Reshaping a minibinder against a Flavobacteriaceae DUF4240 protein

The starting design was a 92-residue, three-helix minibinder that laid its first helix across a DUF4240 domain-containing protein from Flavobacteriaceae. Every structure and every effect on binding described here came from computation, not experiment.

Target: MRDIINTYIKTEDSAVLKKFKYQKNNQWDDTYWDRSELIFELYNDFDSTHKALIKWLINEEMKGIEIELPTETLQVCAYMIYKIMDMSDIYDLFNIKFGAGTDLQCAIDTELIFGLDKERTKKYLKENPSEESNEILDCIKHYESFKTAVYRSREEYITYFETRRINMLKTDFEDVKDYLKK

Starting binder: SIAEGHEAVQDLAVDLNSGWKMGVHIVRAKARKKGGKKAEEEAEAEAKRIKKVYADLVQQVLDAGDATPDPDTDTVAPFRDEFENLRDRLYS

Predicted structure:
Amino acid sequence: MRDIINTYIKTEDSAVLKKFKYQKNNQWDDTYWDRSELIFELYNDFDSTHKALIKWLINEEMKGIEIELPTETLQVCAYMIYKIMDMSDIYDLFNIKFGAGTDLQCAIDTELIFGLDKERTKKYLKENPSEESNEILDCIKHYESFKTAVYRSREEYITYFETRRINMLKTDFEDVKDYLKK
Amino acid sequence: SIAEGHEAVQDLAVDLNSGWKMGVHIVRAKARKKGGKKAEEEAEAEAKRIKKVYADLVQQVLDAGDATPDPDTDTVAPFRDEFENLRDRLYS
Repeated sequence: MRDIINTYIKTEDSAVLKKFKYQKNNQWDDTYWDRSELIFELYNDFDSTHKALIKWLINEEMKGIEIELPTETLQVCAYMIYKIMDMSDIYDLFNIKFGAGTDLQCAIDTELIFGLDKERTKKYLKENPSEESNEILDCIKHYESFKTAVYRSREEYITYFETRRINMLKTDFEDVKDYLKK
Repeated sequence: SIAEGHEAVQDLAVDLNSGWKMGVHIVRAKARKKGGKKAEEEAEAEAKRIKKVYADLVQQVLDAGDATPDPDTDTVAPFRDEFENLRDRLYS
């Protein structure tokens, strides 16, 4: 599995990813388990050189929303982008949380929308005006309107995800696998 | 403690999302094993029911969290109890 990752990074040849491409078949995805294995292997050791691969995986995972595929691995991918992000990745994170209806809105944590830092993100969006930038700004203002909500800082969220959320996601993933993969 | 209150709402919402998706696919897998058009139609009808029940529960959890100044495990406990009962009935 790690050999496939290293080959893709070295060559940028998407042909090595063929066995992980979403394949809808009778309300399931024939490659979902292989792609999930790749995602968890990548989580064990990833950095900014893997960003293009993680985005490719997100695009394949998002296709599964149409058949209600489990989203634990997509949540891991979203976290990986968040961990290695630059400011311009905020648009991809916003699209993951909100771009596929309500399925992911609950599953993708609000802290990801704040990016590297809530105030820096707002400044970046104001300095790069667009319809999408305004939507994200309005979203951040909406979360700020919850006077009693206390959202984690980036460091607090990374600690939370890597010590707690990832273990919940792995447990849920294995439960789904035990029931479905006969 | 602030993280714990925030975590309790988030953790249950994640579990609910996972639970209904697993329920949908269990029902579909049973229909594929049984075979036939009627079994598939019954499975999709049940999948729609499962999706609605869990979606309504997710919204209730989020509403309770948003309405509570300092949500914690007690805030979400009734909804976790309801989730576990639904899950047990579905997977039994």

Near the beginning of that helix, the binder's E7 and D11 paired with the target's R152 and R164. Farther along, W20, K21, H25 and R28 gathered around the target stretch from I67 to T71, while M22 and I26 leaned against the target helix bearing Y179. The other two binder helices made sparser contact.

The first variant, K21→D, sharply reduced predicted binding. The binder's lysine had rested against target P70 and T71 and formed a salt bridge with D103. With aspartate, no reliable complex could be modelled, possibly because one negative charge now faced another.

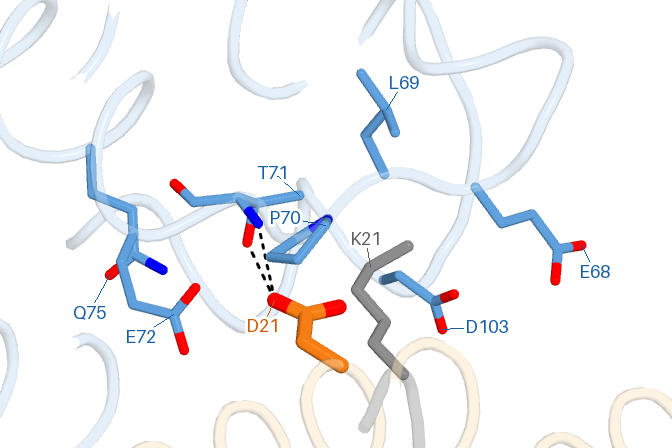
K21→D is shown near target P70, T71 and D103, with the old side chain in gray, the new one in orange and target residues in blue. Only one of the repeated predictions is pictured each time, with dashes for its possible hydrogen bonds; some don't hold up in repeat predictions, and the text doesn't count them.

With M22→E, predicted binding also fell steeply. Methionine had lain against target D175, V176 and Y179, and the glutamate variant found no dependable placement. With target D172 also nearby, this patch probably repelled an added acid.

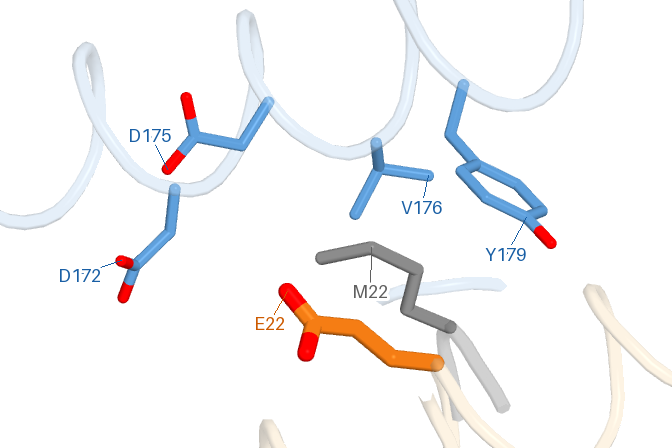
M22→E is shown beside target D172, D175, V176 and Y179.

R28→L + L62→Y was expected to reduce affinity greatly. The binder's R28 had touched target Q27, hydrogen-bonded to the backbone of I67 and paired with E68, while L62, on the second helix, had met target C106. Leucine cannot make those polar bonds and tyrosine needs more room, but the complex was too uncertain to show which mattered.

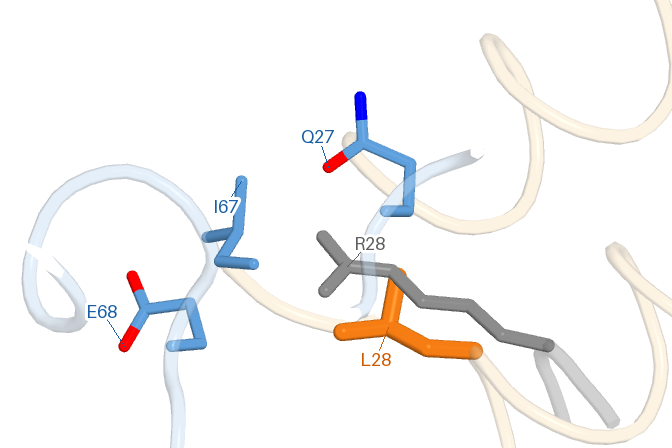
R28→L is shown with target Q27, I67 and E68.

H25→F greatly improved predicted binding and became the current lead. Histidine had contacted target W28, E68 and L180 and hydrogen-bonded to the backbone of I67 and E68. Phenylalanine gave up those bonds and settled among target W28, Y32, W33, L69, P70, V176 and L180. The binder repositioned, bringing its M22 against target E72 and D172 and losing the salt bridge from its D11 to R164. Filling an aromatic and aliphatic pocket with a nonpolar ring was apparently worth more than the polar bonds surrendered.

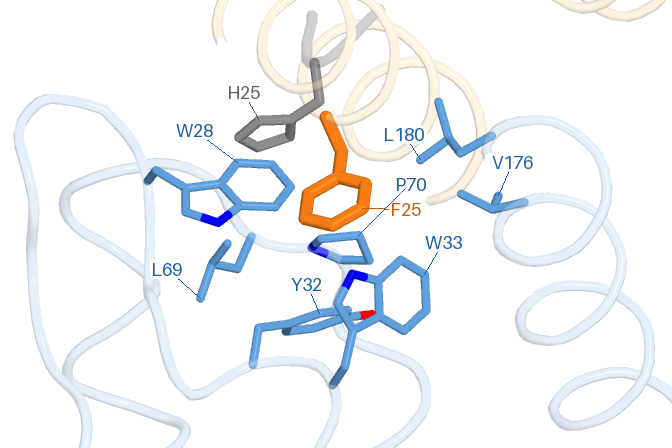
H25→F is shown among target W28, Y32, W33, L69, P70, V176 and L180.

W20→N + F25→H left predicted binding far below that of the current lead. Asparagine traded the tryptophan's contact with target E68 for a hydrogen bond to D103. Histidine recovered its backbone bonds but lost touch with target Y32, W33 and much of the pocket, and the binder moved again. This agreed with a preference for phenylalanine, though the effect of W20→N could not be separated.

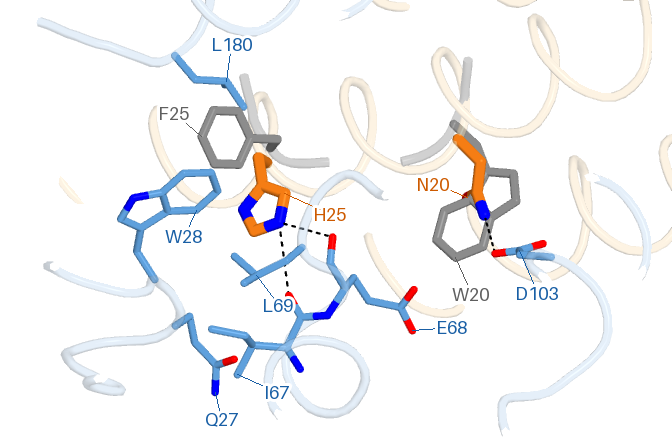
W20→N + F25→H is shown with target W28, I67, E68, D103 and L180.

A large drop in predicted binding followed R28→N, and no trustworthy bound arrangement emerged. Asparagine is polar but short and neutral, so it presumably could not replace the arginine's reach to the backbone of target I67 or its charge pairing with E68.

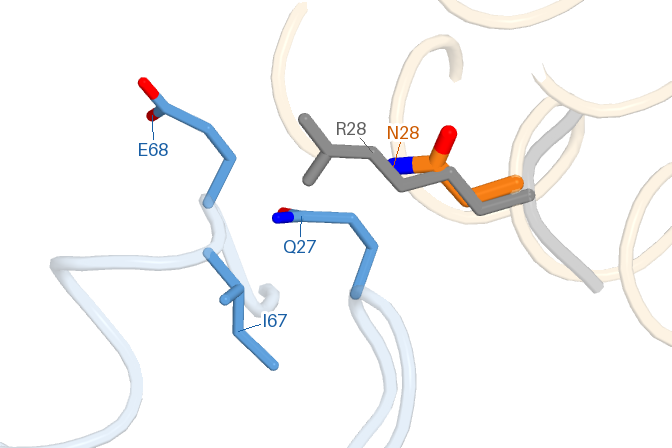
R28→N is shown near target Q27, I67 and E68.

Q10→R + M22→R was expected to enhance affinity, and both mutations passed into the current lead. At binder position 10, early in the first helix, a hydrogen bond to the backbone of target C106 gave way to a salt bridge with E111, though the new charge sat close to target R152. R22 kept the methionine's contact with target V176 and formed salt bridges with E72 and D172, which the binder's S18 and R87 respectively released. A long, positive side chain seemed to suit the patch where glutamate had fared poorly, but neither mutation was tested alone.

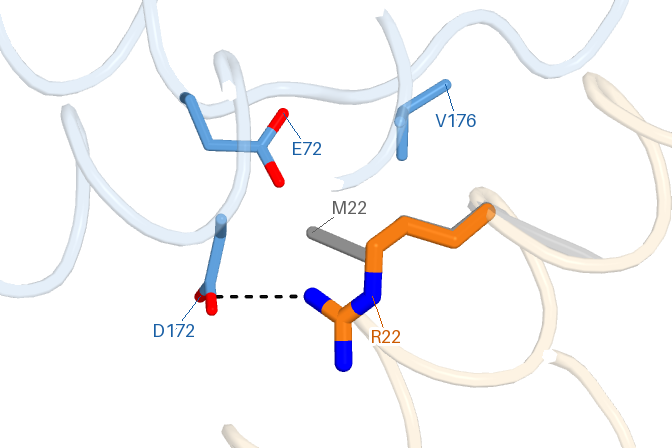
M22→R is shown with target E72, D172 and V176.

Predicted binding was reduced by T75→V, in the loop before the binder's third helix. Neither side chain engaged the target consistently. Elsewhere, the binder's H6 lost a hydrogen bond to target T148 while E7 gained a salt bridge with R164, so the contacts offered no clear explanation.

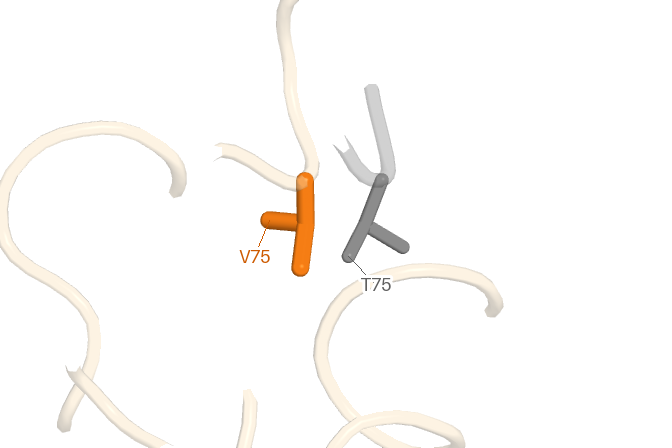
T75→V is shown, with no target residue close enough to draw.

Next door, D74→N was likewise expected to reduce affinity. This loop position had no lasting hold on the target with either residue, yet the binder's E4 lost its links to target K97 and Y143. Any effect of removing the charge was probably indirect.

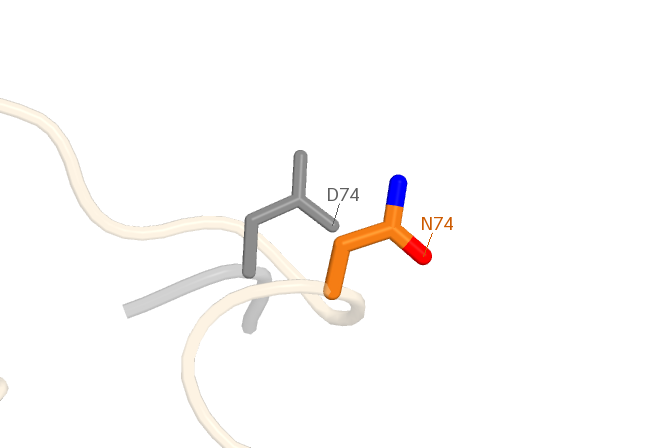
D74→N is shown, with no target residue within drawing range.

K21→L left predicted binding essentially unchanged and was not kept. Leucine lay against target E68, replacing the lysine's contacts with L69 and T71 and its salt bridge with D103. That bridge therefore looked dispensable, suggesting that aspartate had cost so much through its negative charge or short, polar shape.

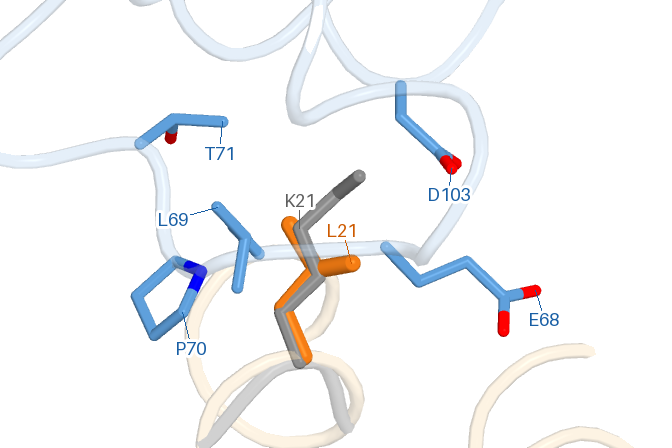
K21→L is shown with target E68, L69, T71 and D103.

R32→I + E40→S also made little difference to predicted binding, and the current lead stood. Late in the first helix, isoleucine preserved the arginine's contact with target W28 but not its salt bridge with D30. On the second helix, serine dropped a glancing contact with target N26. The binder's E7 and D11 gained salt bridges with target R164, which may have offset the losses.

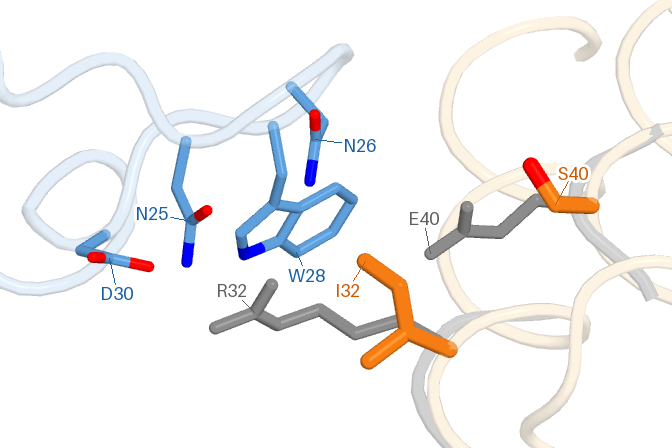
R32→I + E40→S is shown near target N26, W28 and D30.

On its own, R28→L reduced predicted binding severely. Leucine only grazed target Q27, and the bonds to I67 and E68 were gone. Since neither a nonpolar nor a small polar replacement had served, this site appeared to need the arginine's combination of length, charge and hydrogen-bond donors.

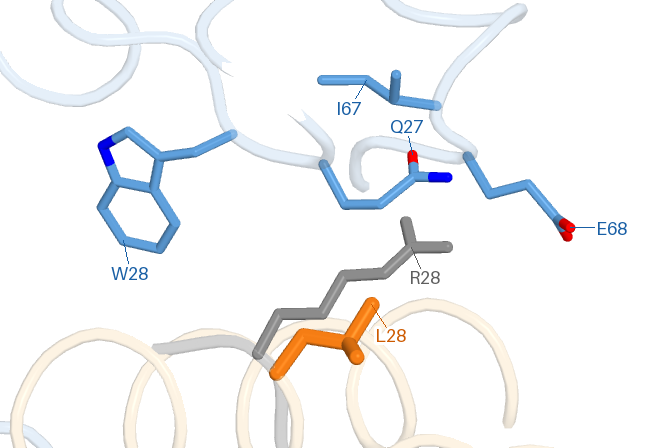
R28→L is shown beside target Q27, W28, I67 and E68.

For E7→Q + K21→R, predicted binding was reduced. Glutamine turned a salt bridge with target R152 into a hydrogen bond, while arginine retained the lysine's contacts, including the bridge to D103, and added P70. The binder's E4 again let go of target K97 and Y143. The lost charge pair was a plausible cause, but was not isolated.

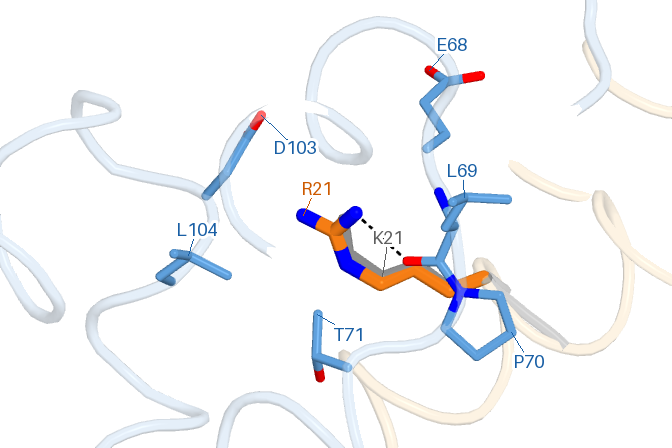
K21→R is shown with target L69, P70, T71 and D103.

R10→Q + T75→V + F83→L was expected to lower affinity. Glutamine lost the salt bridge with target E111 and found no stable partner. Position 75 and position 83, on the third helix, stayed out of regular contact, while the binder's E4 and H6 lost bonds to target K97, Y143 and T148. T75→V had already been unfavorable alone, so the decline could not be pinned on position 10.

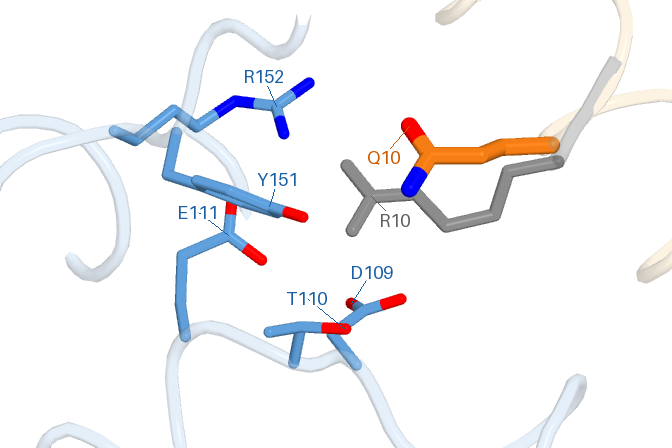
R10→Q is shown near target D109, E111 and R152.

Predicted binding held about level with E40→D, which was not carried forward. Shortening this second-helix acid removed only a faint touch on target N26, consistent with a position at the fringe of the interface.

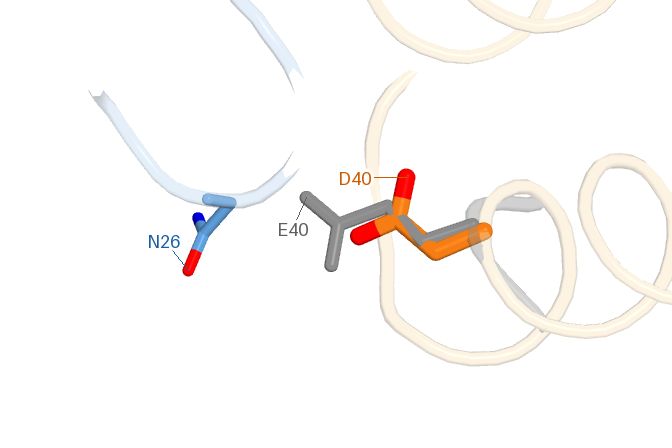
E40→D is shown near target N26.

R10→Q + D74→N + Y91→R improved predicted binding and became the current lead. This time Q10 hydrogen-bonded to both target E111 and R152, without placing a positive charge beside the latter. N74 made a backbone hydrogen bond with target T148, while R91, at the end of the third helix, gave up the tyrosine's contacts with target D175 and Y179. The binder resettled: E4 left target K97 and Y143, I2 met T148, and A3 and H6 engaged V150. Because D74→N had been unfavorable alone, the gain seemed to depend on its companions, perhaps through this new seating.

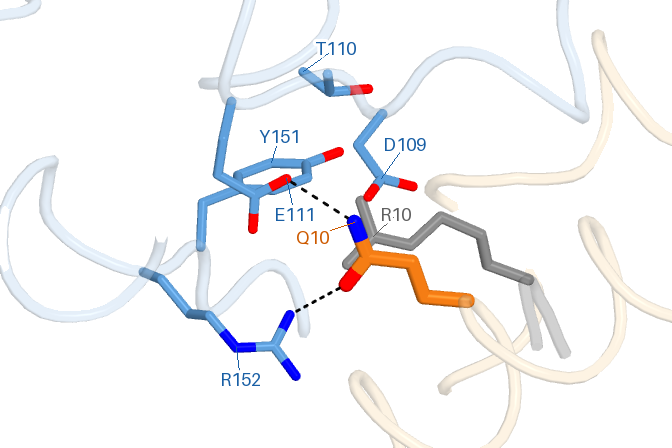
R10→Q is shown with target E111, Y151 and R152.

That variant was the best overall, with predicted binding greatly improved over the start. It carried M22→R + H25→F + D74→N + Y91→R, with position 10 back at glutamine.

Final binder: SIAEGHEAVQDLAVDLNSGWKRGVFIVRAKARKKGGKKAEEEAEAEAKRIKKVYADLVQQVLDAGDATPDPDTNTVAPFRDEFENLRDRLRS

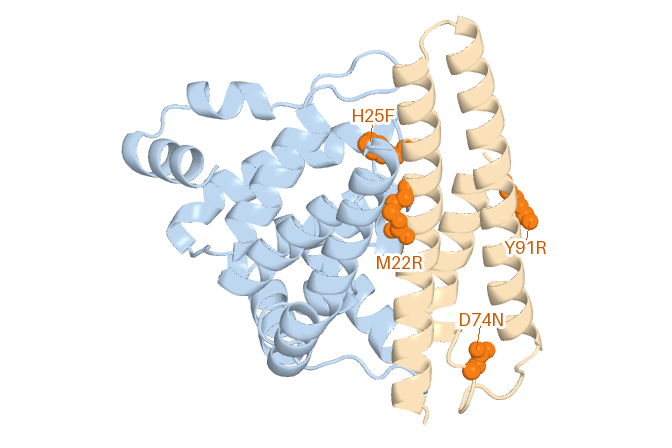
The final complex is shown with the target in pale blue, the binder in pale orange and side chains that differ from the start as orange spheres.

Taken together, the predictions favored two anchors on the binder's first helix: a nonpolar aromatic ring at position 25, filling the pocket around target W28, Y32, W33 and L180, and an arginine at 28, reaching target E68 and the backbone of I67. With less direct evidence, they favored a long, positive side chain at 22 between target E72 and D172, an acid at 7 near R152, and a polar residue at 10 facing E111, where the better choice depended on context. In the final model, the third helix added support, with binder E82 pairing with target K97 and R89 with E68 and D103, though neither was varied.

Binder position 21 accepted lysine or leucine, and positions 32 and 40 appeared tolerant. The predictions argued against acids at 21 or 22, histidine at 25, and leucine or asparagine at 28. They also counseled care in the loop at 74 and 75, where single mutations reduced predicted binding even without direct contact with the target.